# Antibody Fv variants against a Psychrobacter LysR family regulator

The target is a LysR family transcriptional regulator from Psychrobacter, possibly a single domain of it.

Target sequence: MLDELIKIDIKTLRSFMAIVECQGVTAAQSRLNVTTSVISGHLTHLEDRLGMTLCHRGRAGFKLTEDGAAVYEACLSFTEAVASFQHQLHYIRQLDSVRGGHIRLCLIDQMPTLFL

Starting Fv, numbered sequentially along each chain: VH: EVQLVESGGGLVQPGGSLRLSCAASGFTFSSTWMHWVRQAPGKGLEWVAYINLISGITSYADSVKGRFTISADTSKNTAYLQMNSLRAEDTAVYYCARNYISSGGYIIYAMDYWGQGTLVTVSS VL: DIQMTQSPSSLSASVGDRVTITCRASQSSIHYIAWYQQKPGKAPKLLIYSGTKLESGVPSRFSGSRSGTDFTLTISSLQPEDFATYYCQQGFVEQPWTFGQGTKVEIK

Here is the predicted structure of the unmutated complex.
């Protein structure tokens, strides 16, 4: 599990989700405050890693593939799991606050910063 | 608290025009989408349009495409529905609704807050 | 367009009954389904989003499930306040949003 988390490139997932939610790269660039080359590189890297084409341009602009829609659904489930995990870590910190000392996981820096 | 208040409904003749407004408060208006949904008397819900306020992209039901225009003024936190070439079958209560946004800022494809509705009657 | 076929169109049940309402999508593409309750003269209220997730403040007797293109709203023990019309809805970025035709739940 942890080895799999280390291999996940959260920045590429974040970029893909923003492209979908903004319905295009231009608004996603603005929302994430990144260059065109950064967000396009993230999409390419994610597509290469998955062996899938997630979206393409048609006559109507941005268009999600069937694989893209499935991956986006998986991304939503992943963000819910991360939120639940962060909530559990917050609860543990509340119970263990007198003892101090714990290891922070920084694998999700590109998700909302919800470290307690 | 989230509030949505529709206005601009009324009686109009076929072929006429009407502009609905949806005043929003209690959330970051430009971070989500806004919808118009209508309900004819005694009938079910019919989705009309959305505007993605992040990108400005719009989408319309086939029944209104070319006649209705959704827009927004983010400085006033207000969405609009411009309705042209009105027909008797456009008679309905028109709701505006907020697209649900998660605490992490992710779009959830549902409408979590609805206004009270404004009645549009298209009749000679 | 994705059509949502909702069944039944109406049902009658007693307080305490388990009630099941089904929505079928016309295509096997990805569907983000929400369920709404509407009482007479009121705006719809969100119950379930993303097929299975319970909206905050909604009683736990409501649940959603998915099997392929079939989506189900279940009320495990019907209460008097559950008299309403229920709608499913699909929506995403790529096609028009659509509602099911509605299911009127009547209390015997």
């Amino acid at each position: 599990m942890l080895d799999e988390l280390i291999k996940i490139d959260i920045k590429t997932l974040r970029s893909f989700m923003a492209i979908v939610e903004c319905q295009g790269v231009t608004a996603a660039q603005s929302r994430l405050n990144v260059t065109t080359s950064v967000i396009s590189g993230h999409l390419t890297h994610l597509e290469d890693r998955l062996g899938m084409t997630l979206c393409h341009r048609g006559r109507a602009g941005f268009k999600l593939t069937e694989d893209g829609a499935a991956v986006y659904e998986a991304c939503l489930s992943f963000t819910e799991a991360v939120a639940s995990f962060q909530h559990q870590l917050h609860y543990i910190r509340q119970l263990d606050s007198v003892r101090g000392g714990h290891i922070r996981l920084c694998l999700i820096d590109q998700m909302p910063t919800l470290f307690l | 608290e989230v509030q949505l208040v529709e206005s601009g409904g009324g009686l109009v003749q076929p072929g006429g025009s009407l502009r609905l407004s949806c005043a929003a408060s209690g959330f970051t208006f430009s971070s989500t989408w806004m919808h118009w949904v209508r309900q004819a008397p005694g009938k079910g819900l019919e989705w009309v349009a959305y505007i993605n306020l992040i990108s400005g992209i719009t989408s319309y039901a086939d029944s209104v495409k070319g006649r209705f225009t959704i827009s927004a003024d983010t400085s006033k936190n207000t969405a609009y529905l411009q309705m042209n070439s009105l027909r008797a079958e456009d008679t309905a209560v028109y709701y505006c609704a907020r697209n649900y946004i998660s605490s992490g800022g992710y779009i959830i494809y549902a409408m979590d807050y609805w206004g009270q509705g404004t009645l549009v009657t298209v009749s000679s | 367009d994705i059509q949502m076929t909702q069944s039944p169109s109406s049902l009658s049940a007693s307080v305490g009954d388990r009630v099941t309402i089904t929505c079928r999508a016309s295509q096997s593409s990805i569907h983000y389904i929400a369920w709404y309750q509407q009482k007479p003269g009121k705006a719809p209220k969100l119950l379930i989003y993303s097929g299975t997730k319970l909206e905050s403040g909604v009683p736990s007797r409501f649940s959603g499930s998915r099997s392929g293109t079939d989506f189900t709203l279940t009320i495990s023990s019907l209460q008097p306040e559950d008299f309403a019309t229920y709608y499913c809805q699909q929506g995403f970025v790529e096609q028009p949003w659509t509602f099911g035709q509605g299911t009127k739940v009547e209390i015997k």

All structures and effects described here come from a predictive model rather than measurement, and real binding may differ.

## VL contacts and the surface around target Y72

The first mutant combines K to Y at VL position 53 with E to K at VL position 94, and in predicted binding it is a large step backward from the starting design, the initial reference. In the reference, VL K53 forms a salt bridge with target E80, and VL E94 hydrogen-bonds to the backbone of target L64. The mutant cannot be placed reliably. Losing the salt bridge or putting a positive charge near target K63 could be responsible, but the swaps are not tested separately.

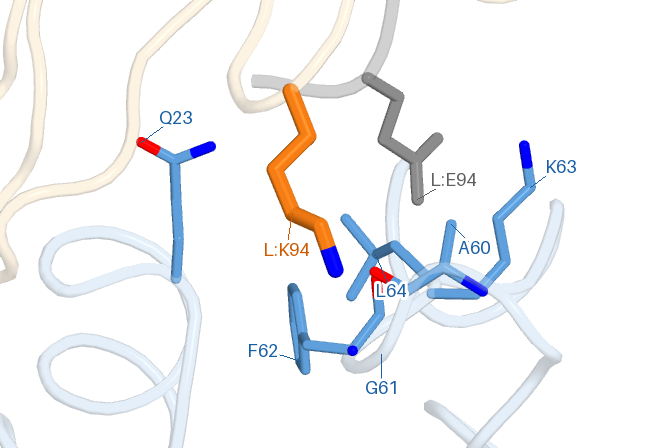
E to K at VL position 94, overlaid on the earlier pose near target K63 and L64, with the old side chain gray, the new one orange and target residues blue. In every panel, a dashed line is a polar contact in that particular model; the description keeps to bonds found in a majority of the models.

For binding to the target, Y to W at VH position 109 is predicted to be beneficial. This CDR-H3 residue gives up a hydrogen bond to target Y72 but still lies against it, and the broader indole may cover that ring better. VH W33 gains contacts with target E21 and Q23, while VH G105 loses its backbone bond to target R31. The mutant becomes the reference.

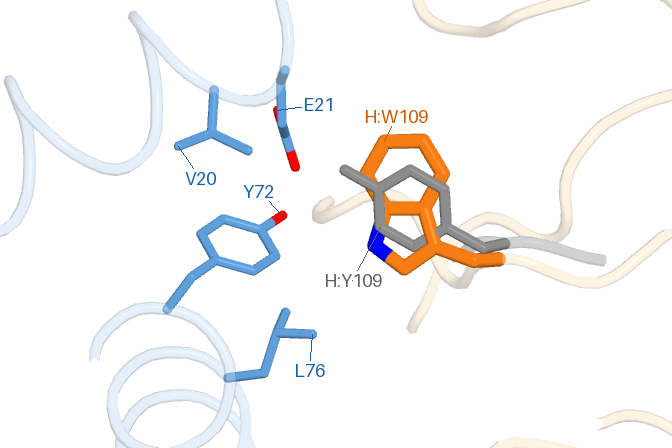
Y to W at VH position 109, with target V20, E21, Y72 and L76.

Modeled next is W to L at VH position 109, and it appears to impair binding severely. Leucine keeps no consistent contact with the target, and VL F92 loses target V20. A smaller aliphatic side chain probably cannot reach Y72 as the indole does.

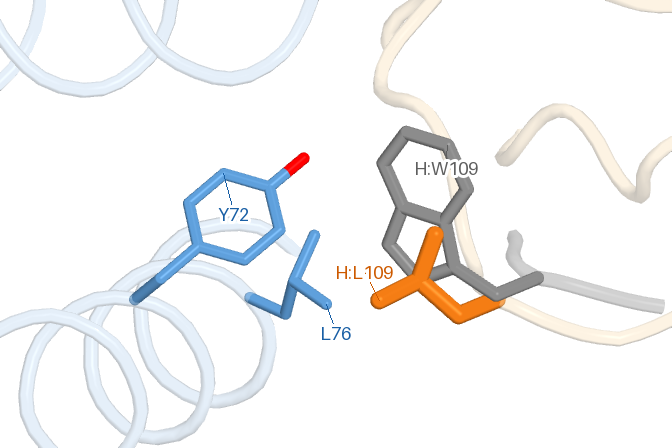
W to L at VH position 109, with target Y72 and L76.

## CDR-H2 and the hydrophobic contacts

With N to R at VH position 52, the binder is expected to bind much less readily. VH N52, in CDR-H2, hydrogen-bonds to target Q23 and the backbone of target E21. No dependable pose emerges for the mutant, which suggests that arginine is too long for this close polar fit.

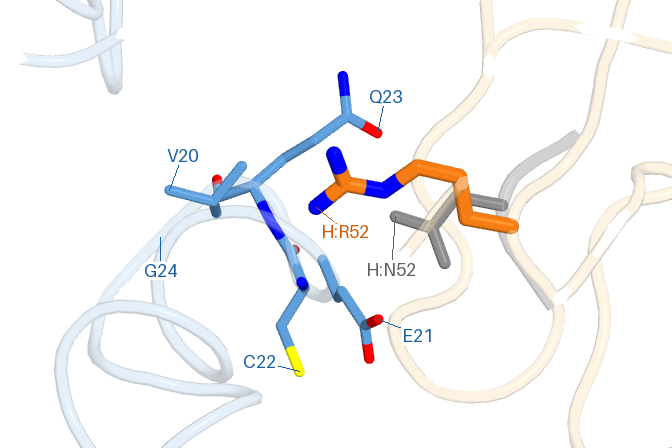
N to R at VH position 52, overlaid on the earlier pose near target E21, C22 and Q23.

In terms of predicted binding, G to M at VH position 104 is an improvement over the reference. The glycine only grazes target A83, whereas methionine lies across target T79, V82 and A83. Its flexible, nonpolar side chain likely covers a helical surface that glycine leaves exposed. This swap is carried forward.

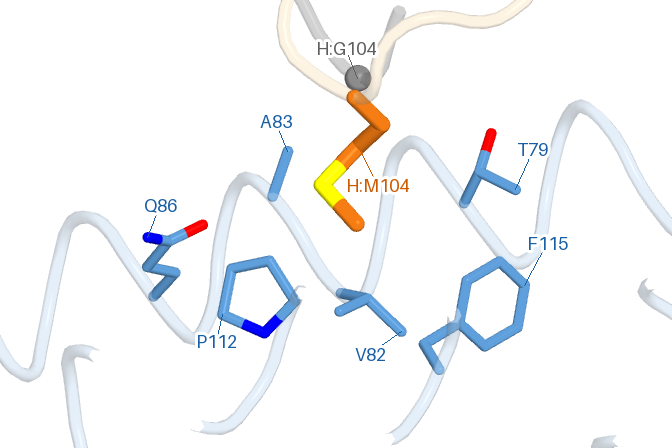
G to M at VH position 104, with target T79, V82, A83 and Q86.

For binding, F to L at VL position 92 is computed to be harmful. The phenyl ring, in CDR-L3, sits among target V20, L64 and Y72, while leucine merely brushes target A69. VH W109 also loses a hydrogen bond to Y72 that it makes in the current reference. Hydrophobicity without the ring's reach seems insufficient here.

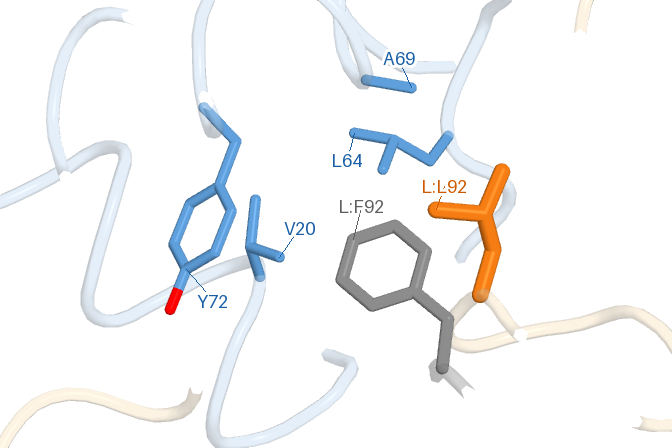
F to L at VL position 92, with target V20, L64, A69 and Y72.

## Around target Q23 and L64

The model next takes I to H at VH position 57, which appears to impair binding. Both side chains rest against target Q23, and the only other change is an added contact between VL E94 and target F62. The contacts do not explain the decline.

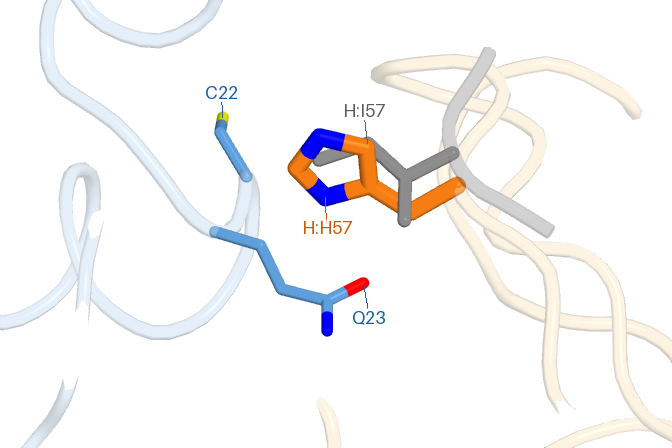
I to H at VH position 57, with target C22 and Q23.

With Y to W at VH position 50, the binder is predicted to bind less readily. Tyrosine hydrogen-bonds to target Q23, whereas tryptophan only leans against it. Although new contacts form elsewhere, VH I54 loses target R31 and VH M104 loses target V82. The missing hydroxyl and a shift caused by the larger ring may both matter.

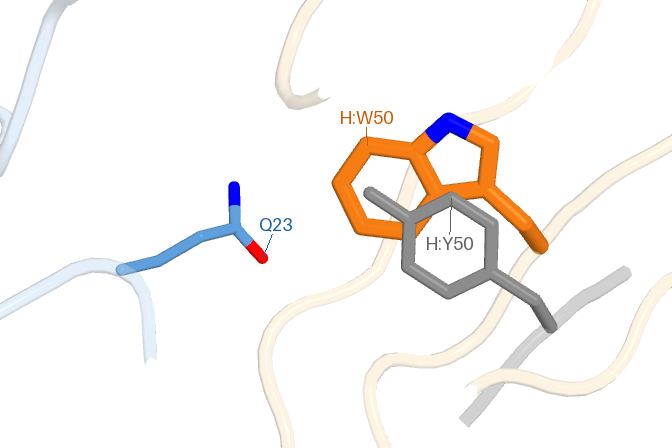
Y to W at VH position 50, with target Q23.

In modeled binding, F to P at VL position 92 is a step backward from the reference. Proline holds none of the contacts with target V20, L64 and Y72, and the bond from VH W109 to Y72 again disappears. Like leucine, it probably leaves this hydrophobic patch unfilled.

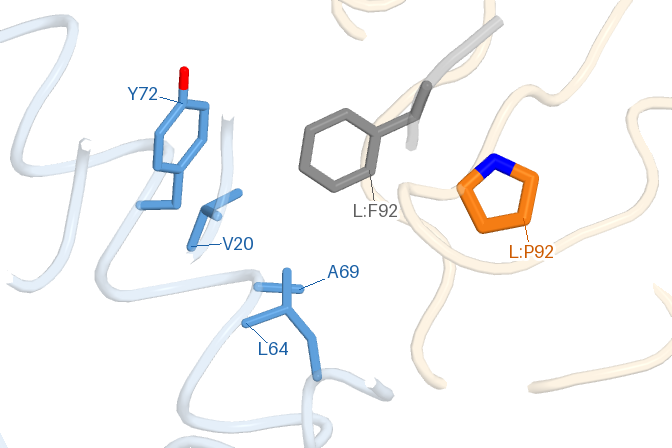
F to P at VL position 92, with target V20, L64, A69 and Y72.

For binding, E to L at VL position 94 is expected to be largely inconsequential. Leucine retains contact with target K63 and L64 and adds target F62, but cannot make glutamate's hydrogen bond to the L64 backbone. VL V93 also loses its backbone bond to target Q23. Added nonpolar contact may offset the polar losses, and the reference keeps E94.

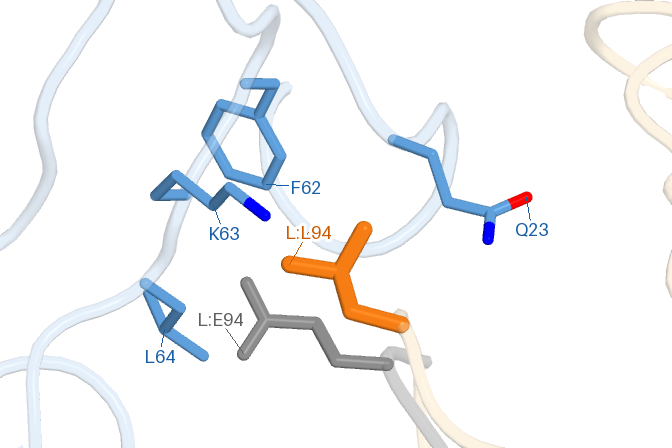
E to L at VL position 94, with target F62, K63 and L64.

## The target C22 region and CDR-L3

The swap modeled here is I to Y at VH position 54, and it appears to enhance binding. Both residues contact target C22 and R31, but a flat ring plausibly offers the arginine a better surface. VH N52 gains a hydrogen bond to the C22 backbone, and VH M104 reaches target F115. The mutant becomes the reference.

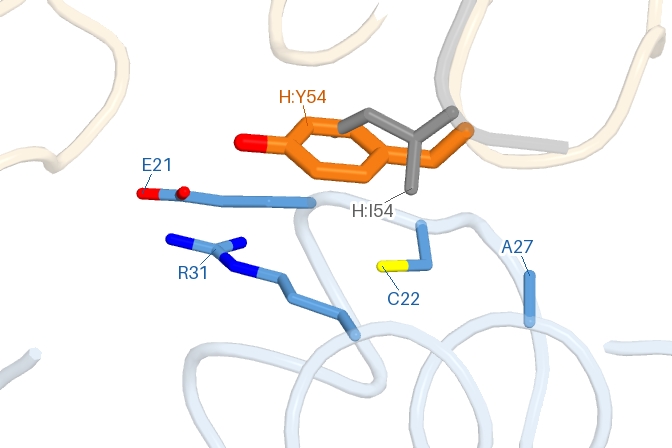
I to Y at VH position 54, with target E21, C22, A27 and R31.

With N to V at VH position 52, the binder is computed to bind far less readily. The asparagine bonds to target Q23 and the backbones of target E21 and C22, whereas valine makes only glancing contact. VH W33 and S55 lose their bonds to the same stretch. Since arginine also fares badly, the site seems to need a side chain that is both compact and polar.

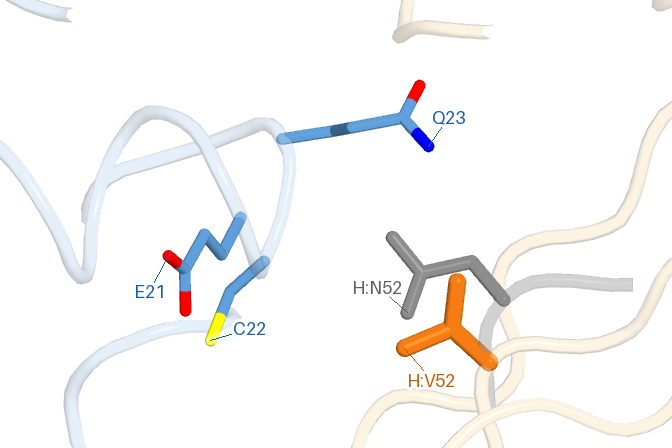
N to V at VH position 52, with target E21, C22 and Q23.

In predicted binding, F to L at VL position 92, now made alongside VH Y54, is a large step backward. Leucine again trades target V20, L64 and Y72 for a faint contact with target A69. VH W109 loses its bond to Y72 and VL Y32 loses target L76, suggesting that the phenyl ring also steadies its neighbors.

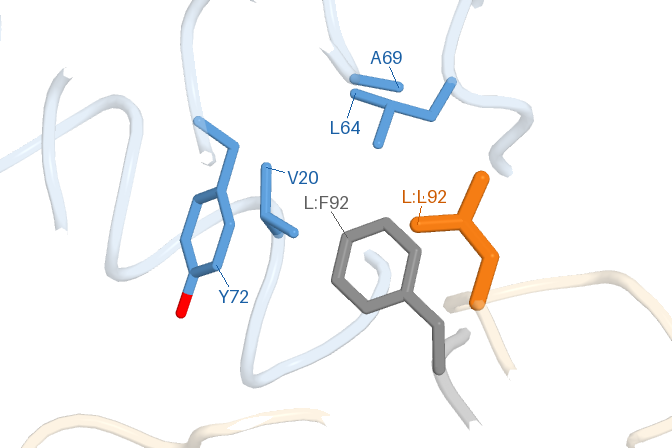
F to L at VL position 92, with target V20, L64, A69 and Y72.

## CDR-H3 and its VL neighbors

For binding, G to H at VH position 105 together with I to L at VH position 107 is predicted to be beneficial. H105 keeps the glycine's backbone bond to target R31. L107 keeps the isoleucine's side-chain contact and backbone bond with target E21, and adds a backbone bond to target Y72. The loop may be better seated, though neither swap can be credited alone. Both are carried forward.

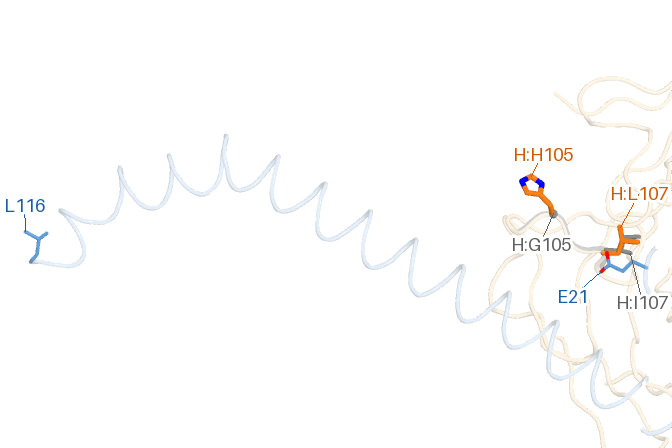
I to L at VH position 107 and G to H at VH position 105, with target E21 and L116.

The next mutant modeled has Y to L at VH position 106, which appears to impair binding. Tyrosine spans target M17, E21 and T79, while leucine reaches only T79. VH M104 loses target T79 and A83, and VH L107 loses its bond to E21, so the ring probably helps position the loop.

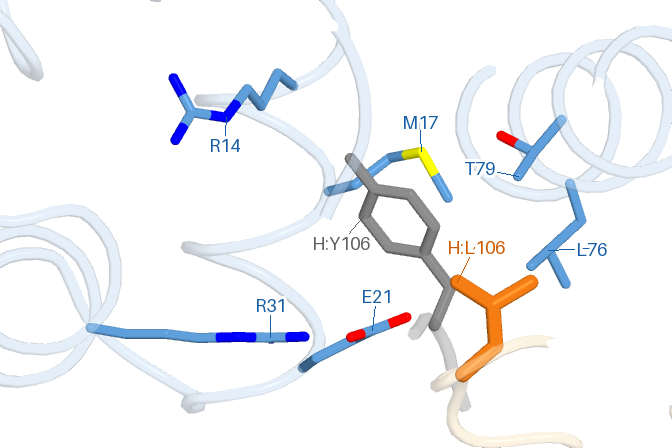
Y to L at VH position 106, with target M17, E21 and T79.

With W to F at VH position 109, the binder is expected to bind much less readily. The indole contacts target E21 and Y72 and hydrogen-bonds to Y72, whereas phenylalanine keeps only nonpolar contact with Y72. VH Y54 and H105 both lose hydrogen bonds to target R31. Taken with the tyrosine and leucine results, this suggests that ring size and a hydrogen-bonding group both count.

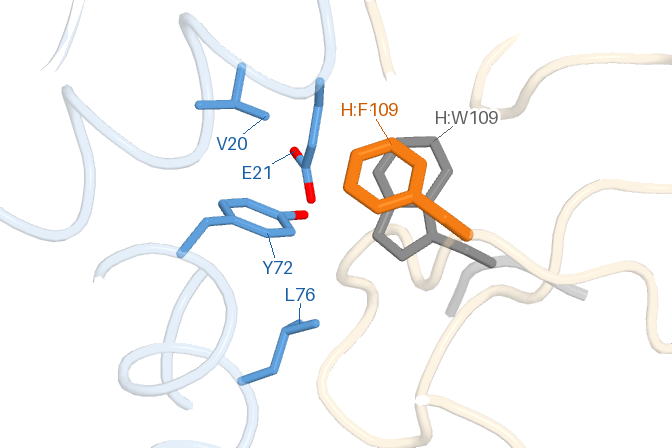
W to F at VH position 109, with target V20, E21, Y72 and L76.

In terms of computed binding, F to L at VL position 92, this time with the remodeled CDR-H3, is a large step backward from the reference. Leucine makes no lasting target contact, and VH Y54 loses its bond to target R31. New hydrogen bonds from VL Y32 and K53 apparently cannot replace the ring's contacts with target V20, L64 and Y72.

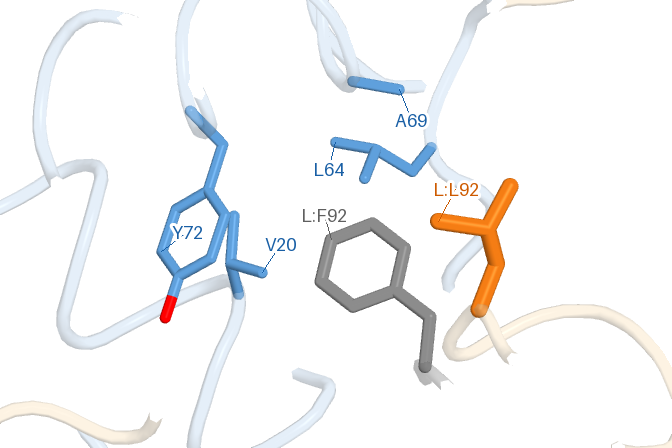
F to L at VL position 92, with target V20, L64, A69 and Y72.

## What the target wants from a binder

The best design carries VH Y54, M104, H105, L107 and W109, with VL unchanged. It is predicted to bind far better than the starting Fv, and its interface is modeled with confidence.

Final Fv: VH: EVQLVESGGGLVQPGGSLRLSCAASGFTFSSTWMHWVRQAPGKGLEWVAYINLYSGITSYADSVKGRFTISADTSKNTAYLQMNSLRAEDTAVYYCARNYISSMHYLIWAMDYWGQGTLVTVSS VL: DIQMTQSPSSLSASVGDRVTITCRASQSSIHYIAWYQQKPGKAPKLLIYSGTKLESGVPSRFSGSRSGTDFTLTISSLQPEDFATYYCQQGFVEQPWTFGQGTKVEIK

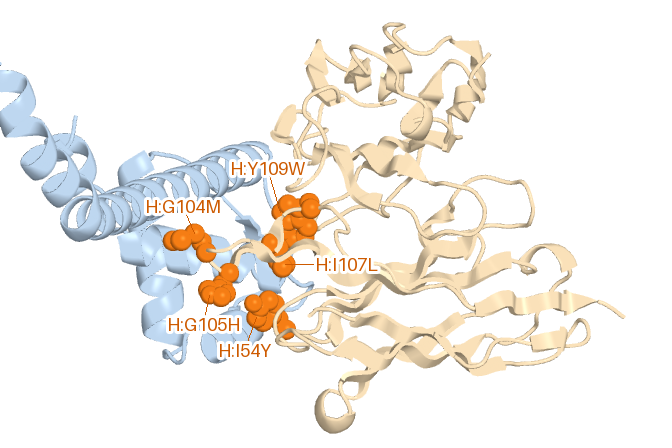
The final complex, with the target pale blue, the binder pale orange and side chains that differ from the start as orange spheres.

The predictions favor aromatic side chains over the target's helices: W at VH 109 against Y72 and E21, F at VL 92 among V20, L64 and Y72, Y at VH 106 across M17 and T79, and Y at VH 54 beside R31. They also favor M over G at VH 104, covering target T79, V82 and A83, and VH H105 and L107 as a pair.

At target E21 to Q23, the predictions favor precise hydrogen bonding from VH N52 and Y50, with I rather than H at VH 57. VL 94 tolerates E or L. The changes to avoid are shrinking the aromatics at VH 106, VH 109 or VL 92, putting a long or nonpolar residue at VH 52, enlarging VH 50 to W, and combining VL Y53 with K94.